# Reading a minibinder's interface with a Pseudomonas DUF4376 protein

The starting design is a 71-residue helical minibinder that rests its first two helices against a DUF4376 domain-containing protein from Pseudomonas. All structures and outcomes here are computed predictions, not laboratory measurements.

Target sequence: MSVFLRVQNNIATREPIPDFLPREPESLVDLSWTPVELGVQDCAWWPEENIEGELGVNKKWGAEVLTVDAARKVVTVARKQVAMTTAEKAARDSAIAAEWAERIATRRWSAETSGTTFGGMAIDTDDRSKLLINGAALRADRSADYVLRWKTSQGFVDLTAEQVLAVADAVSEHVQLCFDREDALLGAVAEGSITAVMLEEGWPA

Starting design: MSEELRSAERLFFALMRVVDLPADQALAIVREFLGDRREFIRFARILARYFRSRGDWKNYREVRKVLRRVE

Binder residues Leu11, Leu15, Val18, Val19, Ile29 and Phe33 line a helical stretch of the target from Glu88 to Arg103. Binder Ser7 hydrogen-bonds to target Glu99, and binder Arg10 forms salt bridges with target Glu99 and Glu102. At the other end, binder Pro22 and Gln25 meet target Trp61 and Leu55, respectively.

Each trial edits the baseline, the best binder so far.

## Trial 1: Ser7→Lys

Problem: Ser7, in binder helix 1, hydrogen-bonds to target Glu99. Comment on whether Ser7→Lys favours or disfavours binding.

Solution: It is predicted to do neither, so the baseline stands. Lysine lies against target Glu102 and Arg103 and hydrogen-bonds to Thr106, while binder Glu4 gains a salt bridge to target Arg103. Losing the Glu99 bond and bringing binder Lys58 near the like charge of target Arg79 may offset these gains.

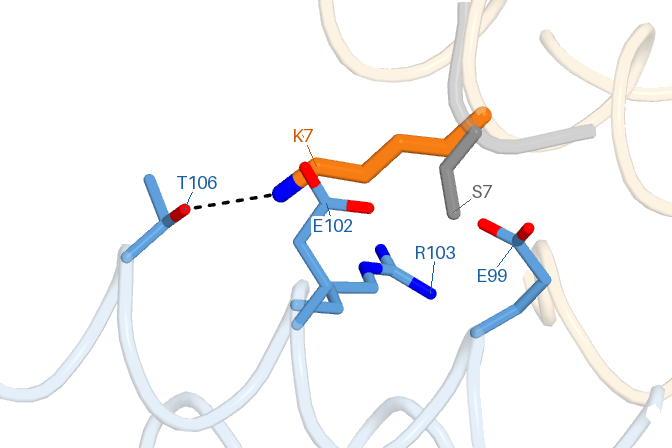
Ser7→Lys, with the old side chain gray, the new one orange, and target Glu99, Glu102, Arg103 and Thr106 blue. Throughout, dashed lines are the polar contacts of just the one model drawn; the discussion ignores those that don't recur across predictions.

## Trial 2: Leu34→Ala

Problem: Leu34, in binder helix 2, only grazes target Arg103 and Ala196. Tighter or looser binding after Leu34→Ala?

Solution: Far looser, by prediction, and leucine stays. The variant cannot be placed reliably on the target. Leucine's bulk may support the binder's own packing next to Phe33, a role that its faint target contacts would not reveal.

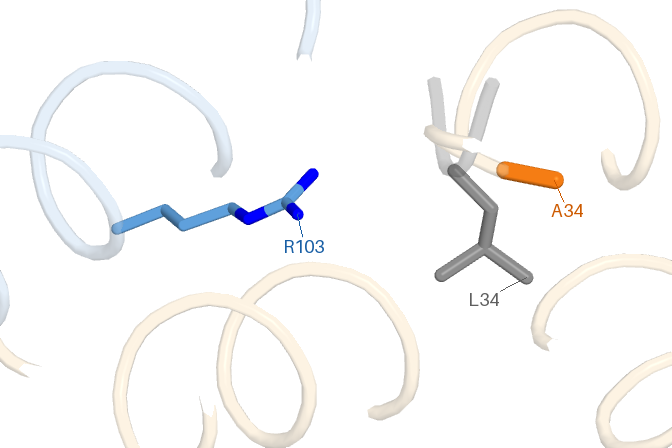
Leu34→Ala, overlaid on the baseline's pose, beside target Arg103.

## Trial 3: Glu32→Val and Leu34→Pro

Problem: In binder helix 2, Glu32 brushes target Trp100, and Leu34 brushes target Arg103 and Ala196. Do Glu32→Val and Leu34→Pro together confer improved recognition of the target?

Solution: No, predicted recognition worsens greatly, and both edits are dropped. No dependable arrangement of the complex emerges. Proline lacks the backbone amide hydrogen that a helix uses, and valine is a poor helix former, so either or both could be responsible.

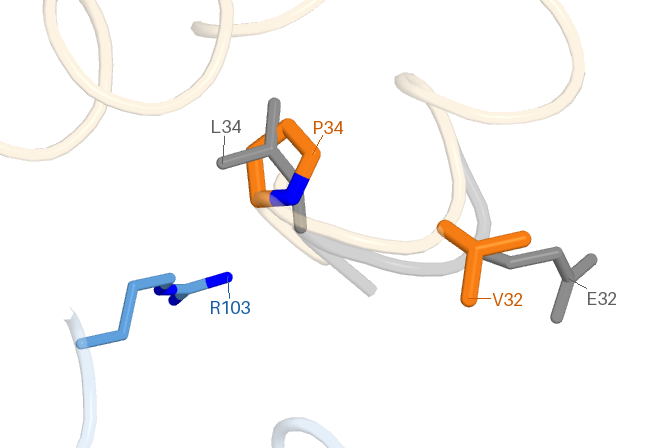
Glu32→Val and Leu34→Pro, with target Arg103.

## Trial 4: Gly35→Leu

Problem: Gly35, in the loop after binder helix 2, makes marginal contact with target Ala196. Comment on whether Gly35→Leu favours or disfavours binding.

Solution: It strongly disfavours predicted binding, so glycine remains. The binder's position becomes uncertain. Glycine allows backbone angles that strain other residues, and this turn may depend on them.

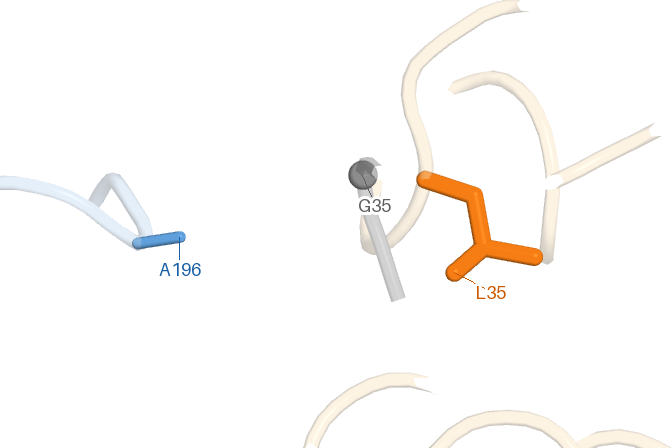
Gly35→Leu, beside target Ala196.

## Trial 5: Leu34→Trp

Problem: Binder Leu34 lies just within reach of target Arg103 and Ala196. Tighter or looser binding after Leu34→Trp?

Solution: Looser, as modelled, and the baseline is unchanged. Tryptophan only skims target Ala196. Binder Ser7 gains contact with target Arg103, but binder Val18 leaves target Ala91. Since tryptophan costs less than alanine, the position probably needs hydrophobic bulk, with leucine's shape fitting better than a broad ring.

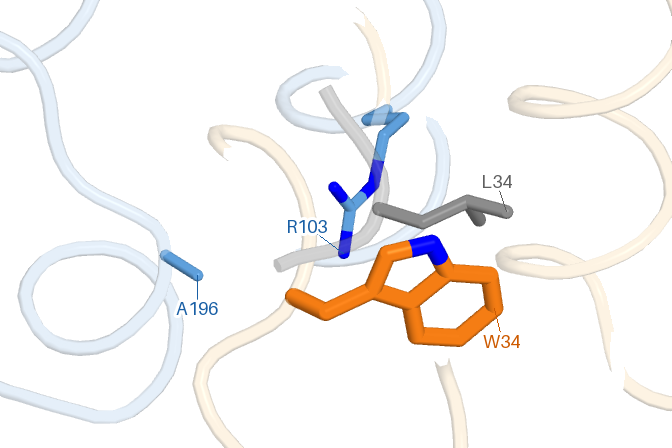
Leu34→Trp, with target Arg103 and Ala196.

## Trial 6: Glu3→Arg

Problem: Glu3, early in binder helix 1, lightly touches target Thr106. Does Glu3→Arg confer improved recognition of the target?

Solution: Yes, predicted recognition improves, and Arg3 joins the baseline. Its long side chain settles against target Thr106. Replacing a negative charge with a positive one may also suit nearby target Glu102, although no salt bridge appears between them.

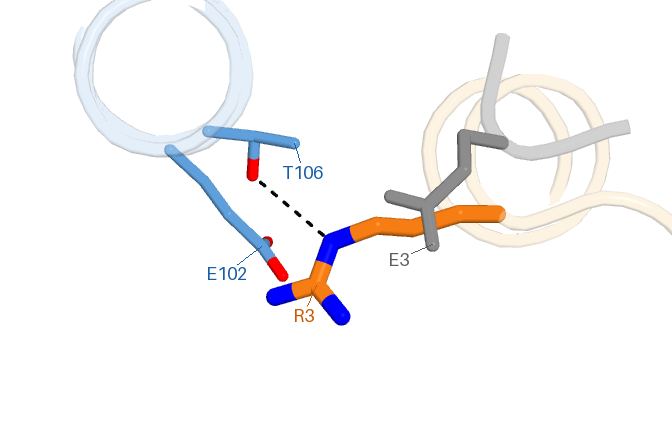
Glu3→Arg, with target Glu102 and Thr106.

## Trial 7: Leu15→Ser

Problem: Leu15, in binder helix 1, rests against target Arg92. Comment on whether Leu15→Ser favours or disfavours binding.

Solution: It heavily disfavours computed binding, and leucine is retained. The variant has no trustworthy bound position. Leucine probably covers the hydrocarbon part of the arginine and helps hold the binder's hydrophobic face together, which small, polar serine would do poorly.

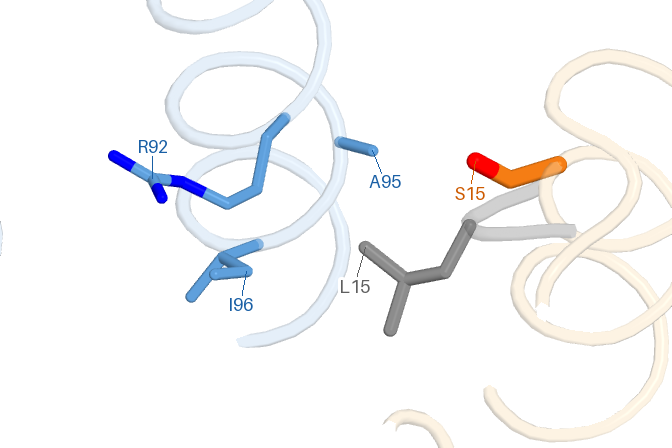
Leu15→Ser, overlaid on the baseline's pose, with target Arg92, Ala95 and Ile96.

## Trial 8: Ser7→His and Arg54→Lys

Problem: Binder Ser7 hydrogen-bonds to target Glu99, while Arg54, in binder helix 3, has no lasting target contact. Tighter or looser binding after Ser7→His and Arg54→Lys?

Solution: Tighter, by prediction, and both edits are carried forward. Histidine keeps the bond to target Glu99, adds one to Thr106, and lies against Glu99, Glu102 and Arg103. Unlike lysine, it extends the contacts without giving up the original bond. That is a plausible explanation, but this trial cannot separate the two edits.

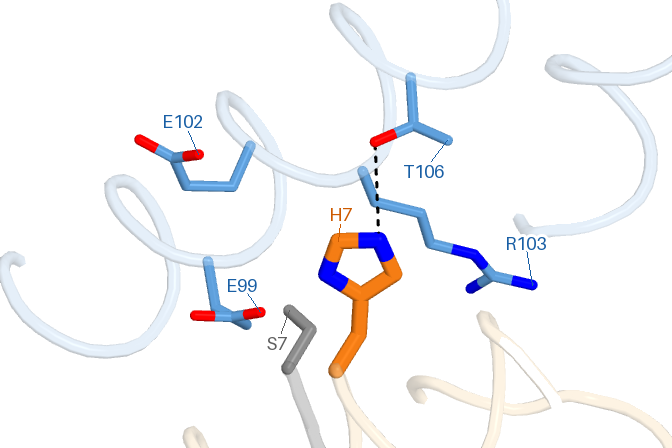
Ser7→His, with target Glu99, Glu102, Arg103 and Thr106.

## Trial 9: Ile46→Met

Problem: Ile46, in binder helix 3, makes no consistent contact with the target. Does Ile46→Met confer improved recognition?

Solution: No; predicted recognition is essentially unaffected, and isoleucine stays. Methionine also remains off the interface, and the binder apparently accommodates either hydrophobic side chain.

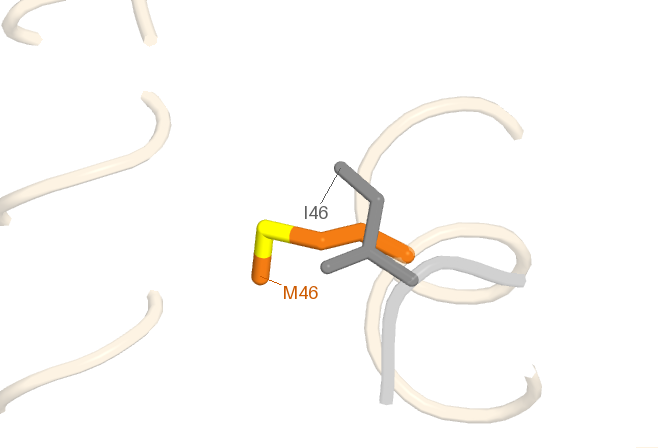
Ile46→Met, with no target residue near enough to draw.

## Trial 10: Glu4→Ala and His7→Ala

Problem: In binder helix 1, Glu4 forms a salt bridge with target Arg103. Binder His7 hydrogen-bonds to target Glu99 and Thr106 and also contacts Glu102 and Arg103. Comment on whether Glu4→Ala with His7→Ala favours or disfavours binding.

Solution: The pair disfavours predicted binding and is discarded. Binder Ala4 scarcely reaches target Arg103, and binder Ala7 only grazes target Glu99. A new contact between binder Leu11 and target Ala95 seems insufficient to replace the lost polar bonds and packing. This trial alone cannot apportion the loss.

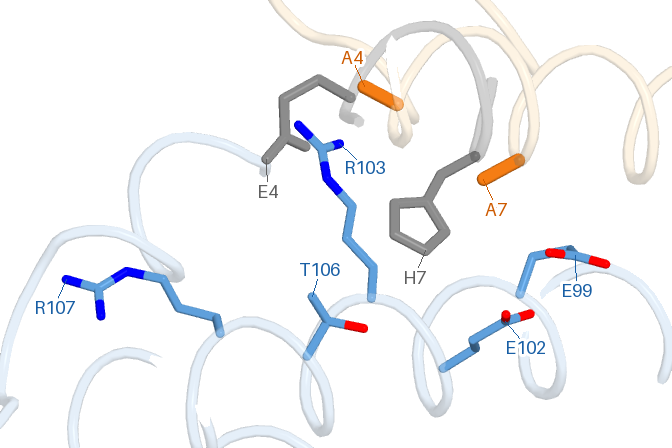
Glu4→Ala and His7→Ala, with target Glu99, Glu102, Arg103, Thr106 and Arg107.

## Trial 11: Arg10→Tyr

Problem: Arg10, in binder helix 1, lies against target Glu99 and forms a salt bridge with it. Tighter or looser binding after Arg10→Tyr?

Solution: Looser, as computed, so arginine stays. Tyrosine still contacts target Glu99 but cannot pair with its charge, suggesting that this acidic patch rewards a positive side chain more than packing alone.

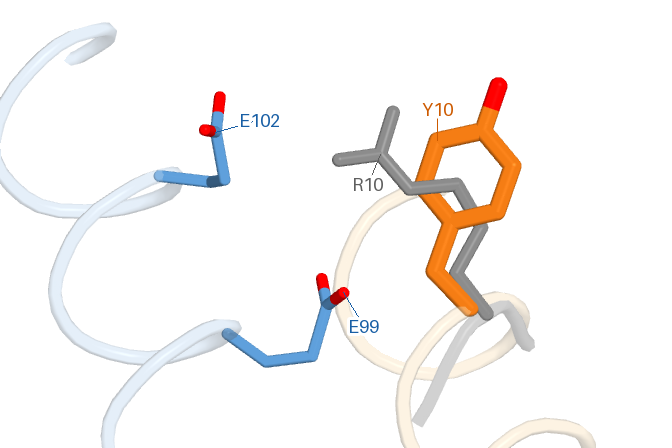
Arg10→Tyr, with target Glu99 and Glu102.

## Trial 12: Glu4→Ala

Problem: Binder Glu4 rests on target Arg103 and pairs with its charge. Does Glu4→Ala alone confer improved recognition of the target?

Solution: No; modelled recognition is about the same, and the baseline keeps Glu4. Alanine hardly touches target Arg103, while binder Val19 gains a backbone hydrogen bond to target Lys60. The salt bridge appears dispensable, which points to losing His7 as the main cost in trial 10.

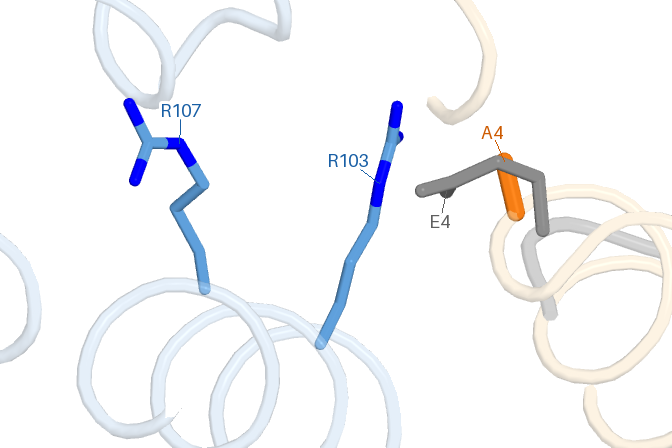
Glu4→Ala, with target Arg103 and Arg107.

## Trial 13: Phe51→Tyr

Problem: Phe51, in binder helix 3, has no regular partner on the target. Comment on whether Phe51→Tyr favours or disfavours binding.

Solution: It does neither in the prediction, and phenylalanine remains. Tyrosine finds no lasting target contact either, so its added hydroxyl probably has little to contribute.

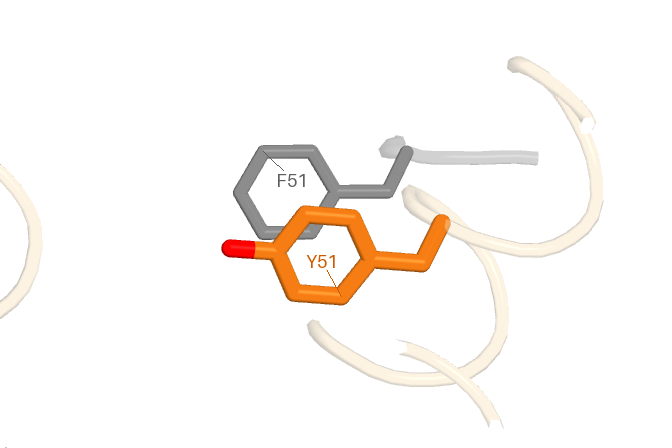
Phe51→Tyr, with no target residue close enough to show.

## Trial 14: Pro22→Ile

Problem: Pro22, in the loop between binder helices 1 and 2, sits against target Leu55 and Trp61. Tighter or looser binding after Pro22→Ile?

Solution: Neither, really, as predicted, so the baseline holds. Isoleucine keeps target Trp61 but loses Leu55. Binder Leu11 and Gln25 gain contacts with target Ala95 and Trp61, respectively, and binder Asp24 forms a salt bridge with target Arg79. The contacts do not show why these additions bring no net benefit.

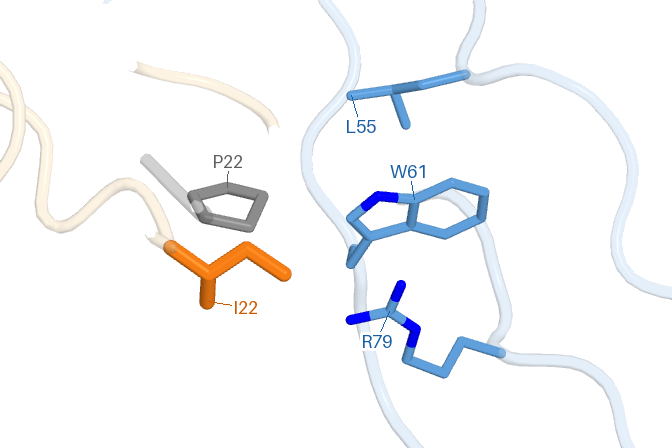
Pro22→Ile, with target Leu55, Trp61 and Arg79.

## Trial 15: Pro22→Ala

Problem: The ring of binder Pro22 contacts target Leu55 and Trp61. Does Pro22→Ala confer improved recognition of the target?

Solution: Yes, predicted recognition improves, and Ala22 enters the baseline. Alanine keeps only target Trp61, but its neighbours now engage target Lys60: binder Asp20 through a salt bridge and binder Leu21 through packing. Binder Leu11 also reaches target Ala95, while binder His7 loses its bond to target Thr106 and binder Val18 leaves target Ala91.

Isoleucine also removes the proline without improving the outcome, so alanine's small size may be what lets the loop settle against the target.

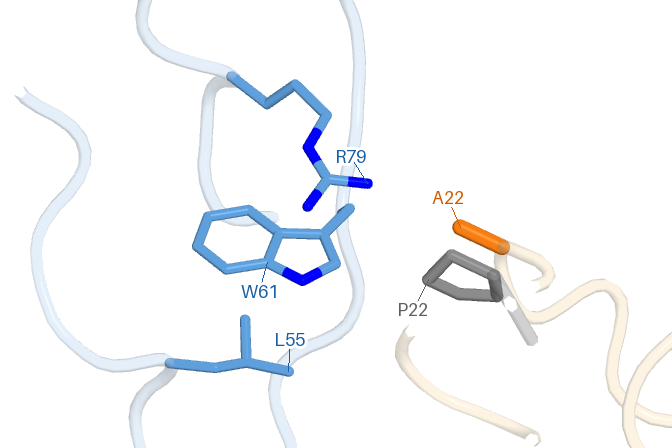
Pro22→Ala, with target Leu55, Trp61 and Arg79.

## Trial 16: Asp24→Tyr

Problem: In the baseline, Asp24 of binder helix 2 forms a salt bridge with target Arg79. Comment on whether Asp24→Tyr favours or disfavours binding.

Solution: It disfavours predicted binding, and aspartate is kept. Tyrosine gives up the salt bridge and merely brushes target Glu54. Binder Leu21 leaves target Lys60, and binder Gln25 loses its hydrogen bond to the backbone of target Trp61. The charge pair may therefore help position this whole region.

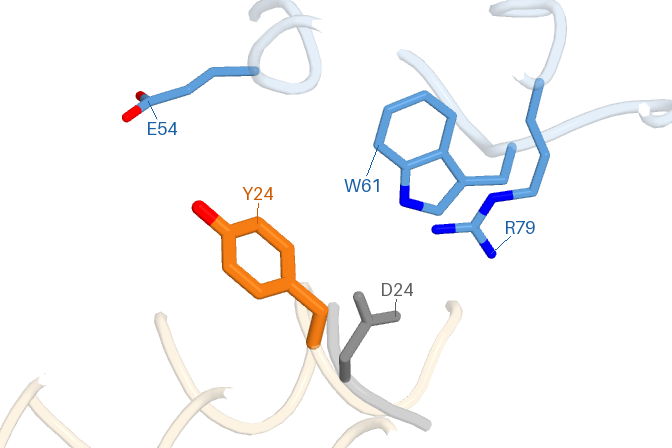
Asp24→Tyr, with target Glu54, Trp61 and Arg79.

## The resulting design

The best design carries Glu3→Arg, Ser7→His, Pro22→Ala and Arg54→Lys. Its predicted binding is far better than that of the start, and its interface is modelled with confidence.

Final sequence: MSRELRHAERLFFALMRVVDLAADQALAIVREFLGDRREFIRFARILARYFRSKGDWKNYREVRKVLRRVE

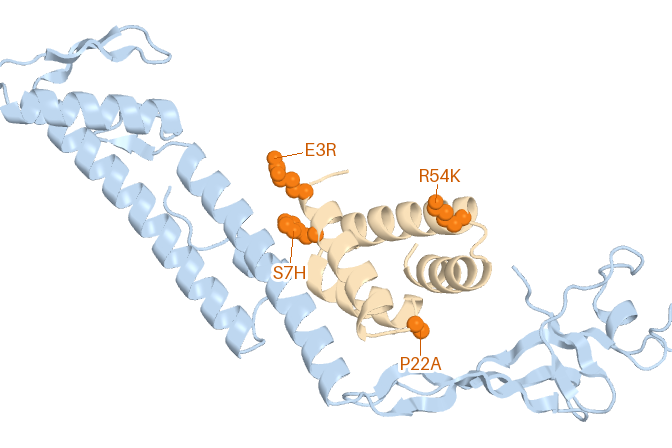
The whole final complex, with the target pale blue, the binder pale orange, and side chains that differ from the start as orange spheres.

## What this target wants from a binder

Around target Glu99, Glu102 and Thr106, the predictions favour positive or hydrogen-bonding binder side chains: Arg3 for reach, His7 for a bond to Glu99 plus ring packing, and Arg10 for salt bridges. Binder Glu4's pairing with target Arg103 appears optional.

Along the target's helical stretch, they favour a hydrophobic binder face of Leu11, Leu15, Val19, Ile29 and Phe33, although only Leu15 is tested directly. Near target Lys60, Trp61 and Arg79, they favour a small residue at binder position 22, flanked by acidic Asp20 and Asp24, with Gln25 bonding to the target's backbone.

The predictions argue against a small polar residue at binder position 15, against trading the charges at 10 or 24 for tyrosine, and against replacing Leu34 or Gly35, however little those two touch the target. Conservative edits at binder positions 46 and 51 make little predicted difference.